The binder considered here covers a largely helical surface of a DUF1232 domain-containing protein from a Myxococcales bacterium. Together with a short stretch of loop, these helices present a mixture of nonpolar, acidic and basic side chains. The binder is a nanobody (VHH) of 121 residues, and both chains are numbered sequentially, without an antibody numbering scheme. All structures and binding effects described below are predicted by computation, and none has been measured.

Target sequence: MALSQHASELFDSLCKDFEPVHLIHLKDEMRAQLDNFREAANEHEMLPIDLAQELHDKLNVLFRQMGTYSPEQQRLVVGAARYFVSEQDEYPDTETILGLDDDVSVFNHVVALLGRDDLRMHY

Starting nanobody: QVQLVESGGGLVQAGGSLRLSCAASGFTISNSSSWWYRQAPGKEREWVAAIYGDSGWIWYADSVKGRFTISRDNAKNTVYLQMNSLKPEDTAVYYCNVNAEVSPSEDENYWGQGTQVTVSA

A model of the two together, with the target as the first chain:
């Protein structure tokens, strides 16, 4: 699968070096973003909350195993997590309820590069 | 019932050592991230050491690096903090924190009650 040009460019910009201690904050931000989706789901019946839940959970799997990846692979994991937490088009008040399609595509791209096809998501 | 039980605190002379333990029950720590925090009187709680996830990736705050060692014994479901070369500024209540995966989709954040460490000059 190919990422859209927008998703690819944004993802690439998020795959930067990080301080290991900032993984703590990023994990908290991932939880907060899932909570935002849950709140919005109370107002929007079409919001794909199960998909957001699955994405959050699988990013956590990668975070638990972060020490087993190379520095370059670690940047890819962080990039996917940053993509999930930072993108406004994932917010439920926009017509981009399908905005998680980009997040899932980015995640699938990363797990393919890590050789973790066991984590691949379907949408 | 989930429980974290800290032990090993006490009074020690500067330059001495203490080993803190955090025994977990009601969940398995091998898939979790375990943390030691400390809080001195009048100060904000601060992170000092962590062992992260399945891989056991370890970090230390600069103030304790080289003197403190975190470890995890999965068979005993226990996290340890070996504190060497203790200084009066290490005086604080030390807290064990575990972020545990209680289901594939949920994490829980558990805290111990804290154990006092006092380092005399």
């Amino acid at each position: 699968m190919a990422l859209s040009q927008h998703a690819s460019e944004l993802f690439d910009s998020l795959c930067k070096d990080f301080e290991p201690v900032h993984l703590i904050h990023l994990k908290d931000e991932m939880r907060a973003q899932l909570d935002n989706f849950r709140e919005a789901a109370n107002e929007h019946e079409m919001l794909p909350i199960d998909l957001a839940q699955e994405l959050h959970d699988k990013l956590n799997v990668l975070f638990r195993q972060m020490g087993t990846y190379s520095p370059e692979q670690q940047r890819l994991v962080v990039g996917a997590a940053r993509y999930f937490v930072s993108e406004q088009d994932e917010y439920p008040d926009t017509e981009t309820i399908l905005g998680l399609d980009d997040d899932v595509s980015v995640f699938n791209h990363v797990v393919a590069l890590l050789g973790r096809d066991d984590l691949r998501m379907h949408y | 019932q989930v429980q974290l039980v800290e032990s090993g605190g006490g009074l020690v002379q500067a330059g001495g050592s203490l080993r803190l333990s955090c025994a977990a029950s009601g969940f398995t720590i091998s898939n979790s991230s375990s943390w030691w925090y400390r809080q001195a009187p009048g100060k904000e709680r601060e992170w000092v050491a962590a062992i992260y996830g399945d891989s056991g990736w370890i970090w230390y705050a600069d103030s304790v690096k080289g003197r403190f060692t975190i470890s995890r014994d999965n068979a005993k479901n226990t996290v340890y903090l070996q504190m060497n070369s203790l200084k009066p500024e290490d005086t604080a209540v030390y807290y064990c924190n575990v972020n545990a995966e209680v289901s594939p989709s949920e994490d829980e954040n558990y805290w111990g009650q804290g154990t006092q460490v006092t380092v005399s000059a």

Each mutant is built on, and compared with, the best design so far, called the baseline. Replacements always refer to the nanobody. The first baseline is the starting sequence, which cannot be placed on the target with confidence.

The first mutant combines S55Y in CDR2 with S105R in CDR3, and predicted affinity is essentially unchanged. Both serines give way to much larger side chains, but the binding mode remains uncertain, so no contacts can be assigned to either. The baseline is retained.

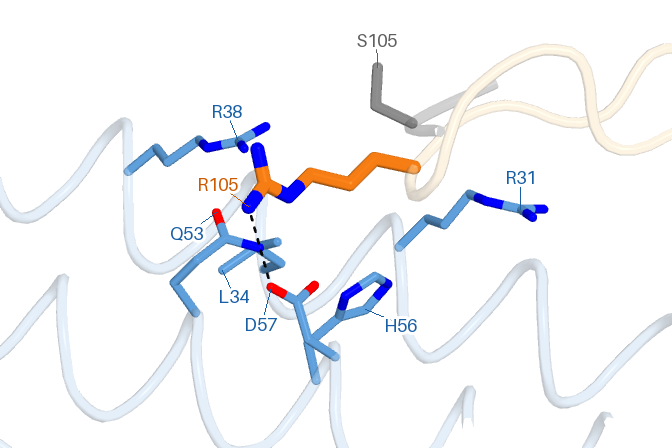
S105R near target R31, R38, H56 and D57, with the earlier binder overlaid on the new pose; the old side chain is gray, the new one orange and the target residues blue. These views use one predicted model apiece and draw its polar contacts as dashes; the text follows the consensus of the predictions, so the two can differ.

Pairing S105R with W35F in CDR1 is expected to enhance affinity. A defined pose now emerges, in which F35 rests on the target's V21 and I24. R105 forms a salt bridge with target D57, lies against Q53 and H56, and makes a backbone hydrogen bond with R31, although it also approaches the like charge of R38. Phenylalanine may fit the nonpolar patch better than the bulkier tryptophan, but its effect is not tested alone. This mutant becomes the baseline.

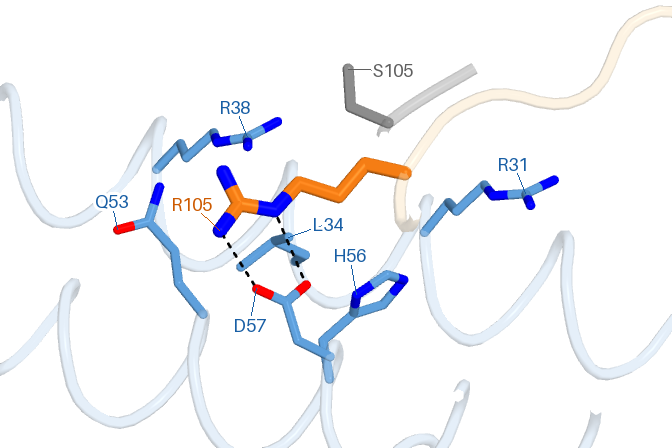
S105R among target R31, R38, Q53, H56 and D57, with the earlier binder superimposed on the new pose.

With P104V and R105K, both in CDR3, the nanobody is predicted to bind more weakly. The baseline's P104 makes a backbone hydrogen bond with target N60, next to the R105 bridge to D57, whereas the mutant has no reliable pose. Valine may loosen a loop that proline restrains, and lysine keeps the charge but lacks arginine's broad, flat tip. Neither replacement is kept.

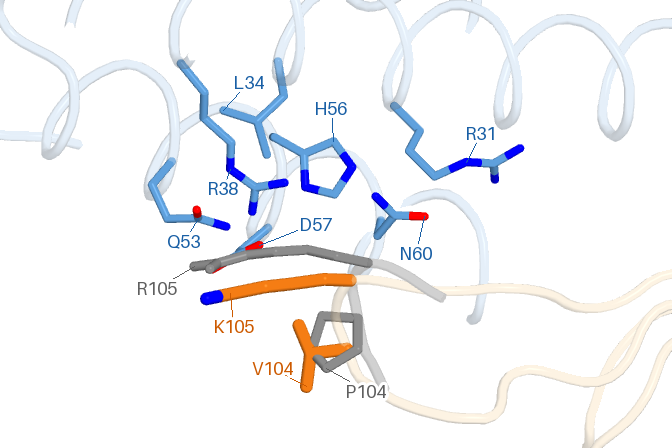
P104V and R105K beside target R31, H56, D57 and N60.

F35G in CDR1 together with Y52E in CDR2 gives a much poorer predicted binder. In the baseline, F35 covers target V21 and I24, while Y52 contacts L23 and hydrogen-bonds to the backbone of F63. Removing one ring and exchanging the other for a charge probably leaves this nonpolar surface poorly covered. The pose becomes uncertain, and the baseline stands.

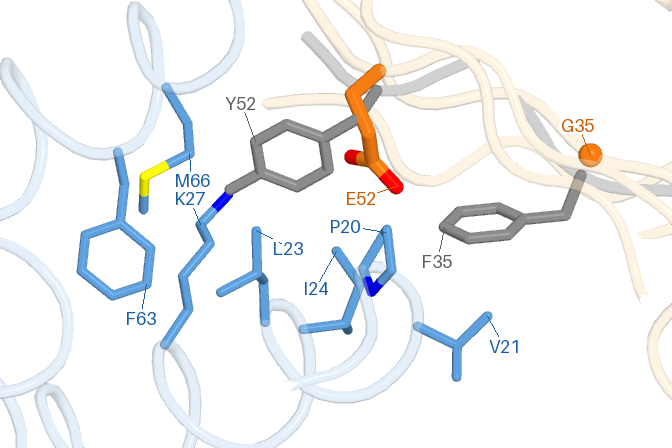
F35G and Y52E, laid onto the earlier pose, near target V21, L23, I24 and F63.

Predicted affinity decreases sharply when R105K is combined with D107T in CDR3. D107 forms salt bridges with target K27 and R31, which a neutral threonine cannot reproduce, and lysine may again be an imperfect substitute opposite D57. No dependable pose is found, and the mutant is discarded.

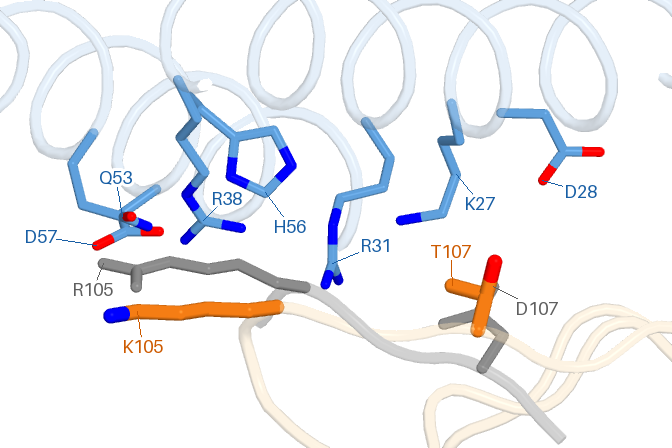
R105K and D107T with target K27, R31, H56 and D57.

The combination of Y52R and R105L is likewise expected to reduce affinity greatly. It brings a positive charge to the position facing target L23 and removes the one paired with D57. Either mismatch could explain why the nanobody no longer has a well-defined placement. The baseline is unchanged.

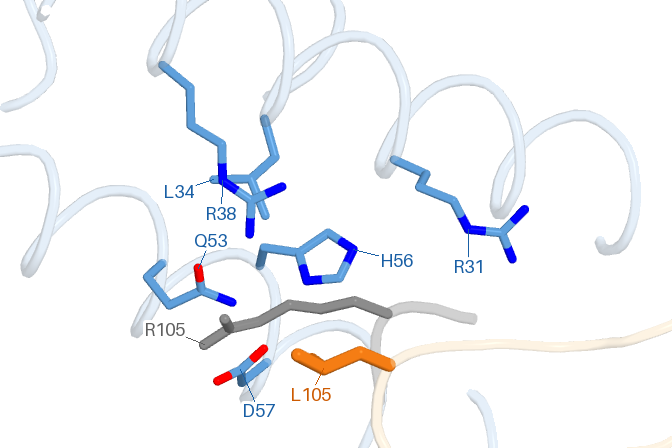
R105L near target R31, Q53, H56 and D57.

A mutant carrying G53N and S55D in CDR2 is a poorer predicted binder. G53 has no persistent contact with the target, and S55 only grazes its R64 and G67, so the baseline contacts do little to explain the result. The loop may need glycine's flexibility, but without a trustworthy pose this is conjecture. Both replacements are dropped.

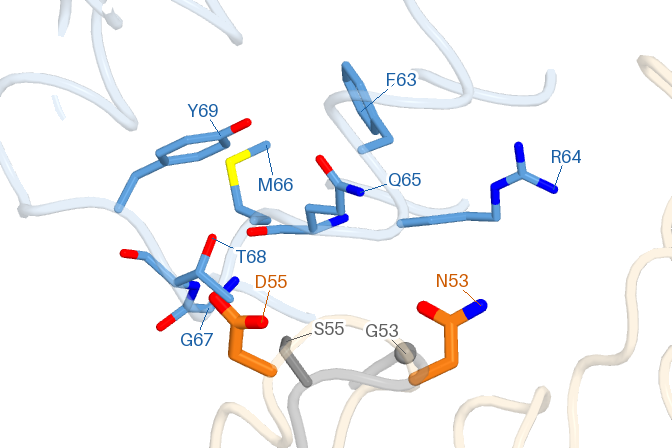
G53N and S55D, placed on the earlier pose, beside target F63, R64 and G67.

With W57Q in CDR2 and N109R in CDR3, predicted affinity increases substantially. W57 lies across target F18, M66, G67 and Q74, whereas the smaller Q57 packs only against G67. N109 has no lasting contact, but R109 reaches target D28 in a salt bridge, despite the nearby positive R31. The nanobody's W59 also gains contact with target L23. The new charge pair and a closer seating of CDR2 may both contribute, and their shares cannot be separated. This mutant is the new baseline.

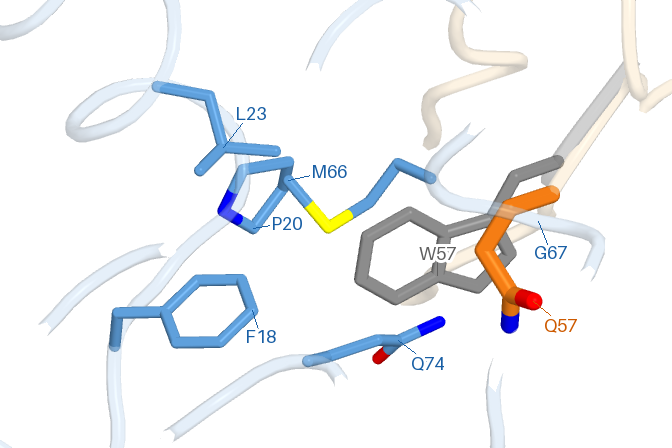
W57Q with target F18, L23, M66, G67 and Q74.

P104D and D107L in CDR3 are predicted to make binding far weaker. In the baseline, P104 makes a backbone hydrogen bond with target R31, and D107 pairs with K27 and R31. An aspartate at 104 apparently cannot compensate for the one removed at 107, and losing proline may also alter the loop. The pose is no longer reliable, and the mutant is set aside.

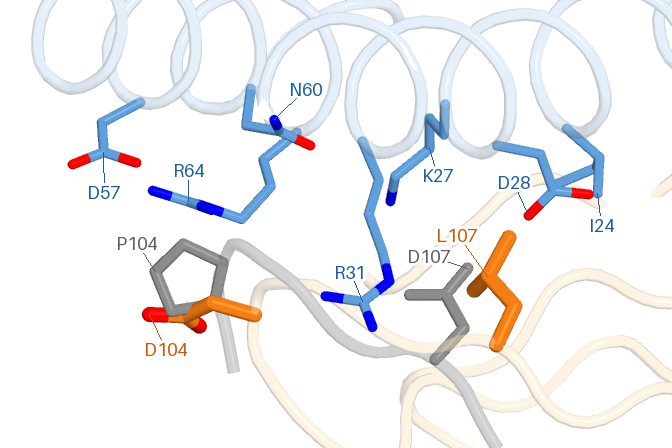
P104D and D107L near target K27, R31, D57 and N60.

The modelled interface deteriorates markedly with F35S in CDR1 and E106Y in CDR3. The pose shifts, and Y106 packs against target R31 and H56 and hydrogen-bonds to R38 and Q53, where E106 merely brushes R31. However, S35 only skims I24, in place of the phenylalanine's coverage of P20, V21 and I24. The nanobody's W47 and A50 also lose their hold on target E19 and P20. The new contacts around CDR3 seem not to repay these losses, and the baseline remains.

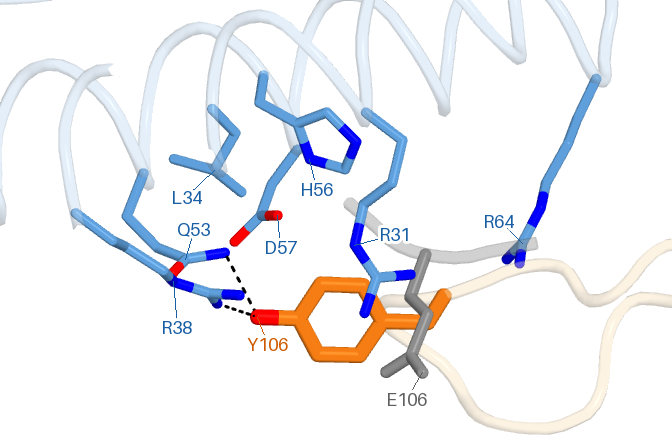
E106Y among target R31, R38, Q53, H56 and R64, with the earlier binder overlaid on the new pose.

Introducing F35D and S55N causes a large decrease in predicted affinity, and no convincing pose remains. Aspartate puts a charge against the nonpolar P20, V21 and I24 of the target, where burying it should be costly. Asparagine may also disturb the hydrogen bond that S55 now makes to the backbone of target G67. Neither is carried forward.

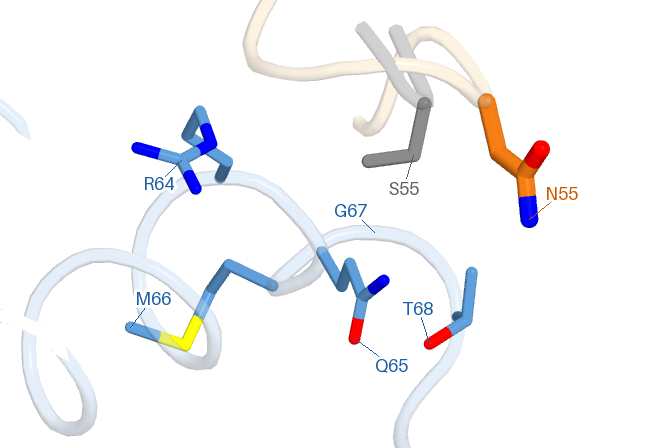
S55N beside target R64, M66, G67 and T68.

The CDR3 mutant with N99A and R109Q is predicted to bind much more weakly. A99 still contacts target I24, as N99 does, but Q109 offers D28 a neutral hydrogen bond in place of a salt bridge. Elsewhere, the nanobody's Y37 gains contact with target V21, while W47 and S55 lose their hydrogen bonds to E19 and G67. The result is consistent with a useful positive charge at 109, though it does not isolate that effect. The baseline is kept.

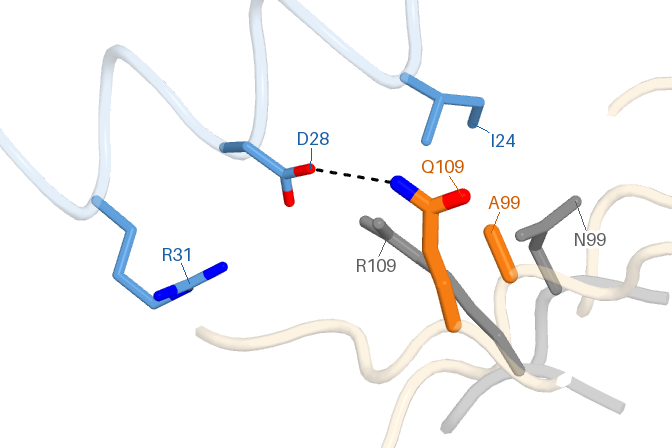
N99A and R109Q with target I24, D28 and R31.

R105I with D107N also yields a far poorer predicted binder. R105 spans target L34, H56 and D57, but I105 makes only glancing contact with R31. N107 hydrogen-bonds to target D28 instead of bridging to K27 and R31, and the contacts of CDR2 rearrange. Neutralizing both positions removes their charge complementarity, a plausible cause of the decline. The mutant is rejected.

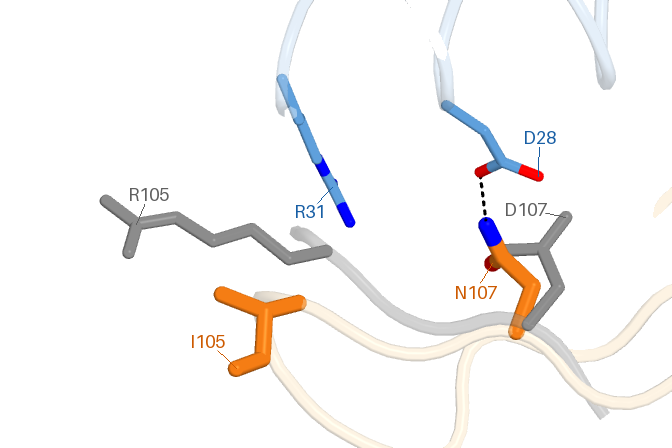
R105I and D107N near target D28 and R31, with the earlier binder superimposed on the new pose.

Y52D in CDR2, accompanied by S103N in CDR3, is expected to reduce affinity severely, and the placement becomes uncertain. The baseline's Y52 nestles against target L23, F63 and M66, whereas S103 has only marginal contact with R31. Aspartate, like glutamate and arginine before it, seems ill suited to this hydrophobic site, although each comes with a second replacement. The baseline again stands.

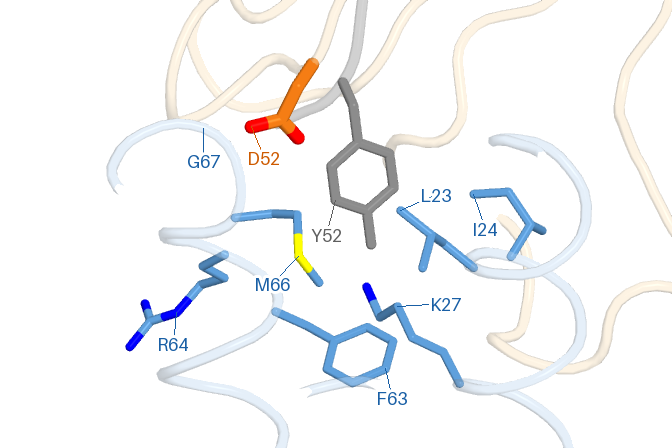
Y52D, laid onto the earlier pose, near target L23, F63 and M66.

The modelled interface improves with S55H in CDR2 and A100V in CDR3. H55 gives up the serine's hydrogen bond to the backbone of target G67 but spreads its ring over Q65, G67 and T68. Neither alanine nor valine at 100 touches the target consistently, so any contribution there is presumably indirect. The broader packing of histidine is a possible explanation, and both replacements enter the baseline.

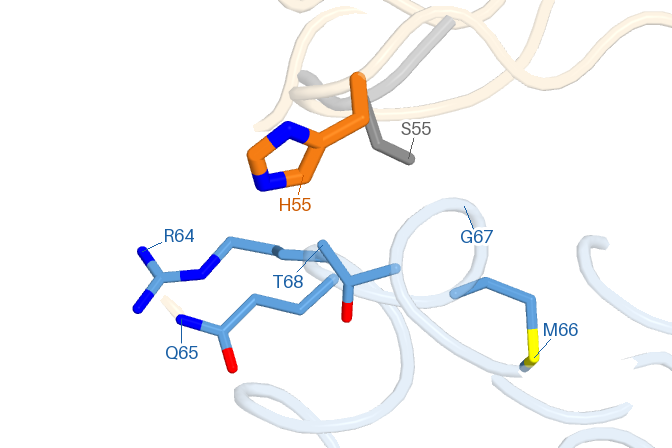
S55H against target Q65, G67 and T68.

Predicted affinity decreases with P104N and D107Y in CDR3. N104 retains the proline's backbone hydrogen bond with target N60 and contacts D57, but loses the bond with R31. Y107 lies against R31, which probably only partly offsets the loss of the salt bridges to K27 and R31. The baseline is retained.

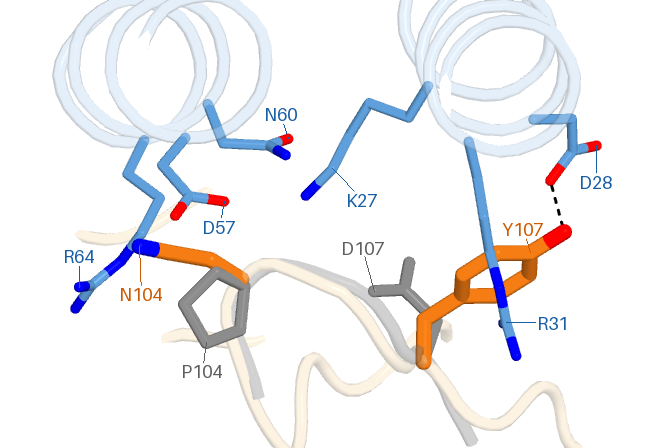
P104N and D107Y with target K27, R31, D57 and N60.

The best design overall therefore carries W35F, S55H, W57Q, A100V, S105R and N109R. It is a much better predicted binder than the starting nanobody, although confidence in its modelled interface is only moderate.

Final nanobody: QVQLVESGGGLVQAGGSLRLSCAASGFTISNSSSFWYRQAPGKEREWVAAIYGDHGQIWYADSVKGRFTISRDNAKNTVYLQMNSLKPEDTAVYYCNVNVEVSPREDERYWGQGTQVTVSA

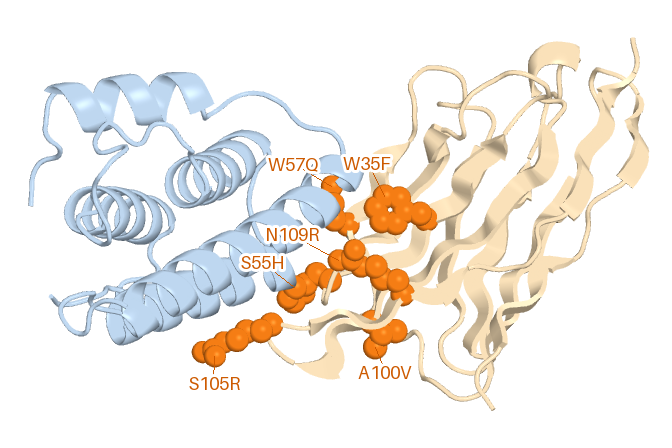
The whole final complex, with the target in pale blue, the nanobody in pale orange and the side chains that differ from the start as orange spheres.

The predictions favor a binder that covers this target's nonpolar patch and matches the charges beside it, with the caveat that every replacement is tested as part of a pair. Aromatic side chains suit the patch: F35 against target P20, V21 and I24, and Y52 against L23 and M66, supported by W47 and W59. Around target G67, histidine at 55 and glutamine at 57 are favored, so greater bulk is not always an advantage. In CDR3, the preferred pattern is arginine at 105 and 109, opposite target D57 and D28, and aspartate at 107, opposite K27 and R31. The unvaried E101 adds salt bridges to target K27 and R64. The predictions argue against small or charged residues at 35, charges at 52, loss of the glycine at 53 or the proline at 104, and neutral residues at 105, 107 or 109. Even lysine, which preserves the charge at 105, appears only in poorer predicted binders.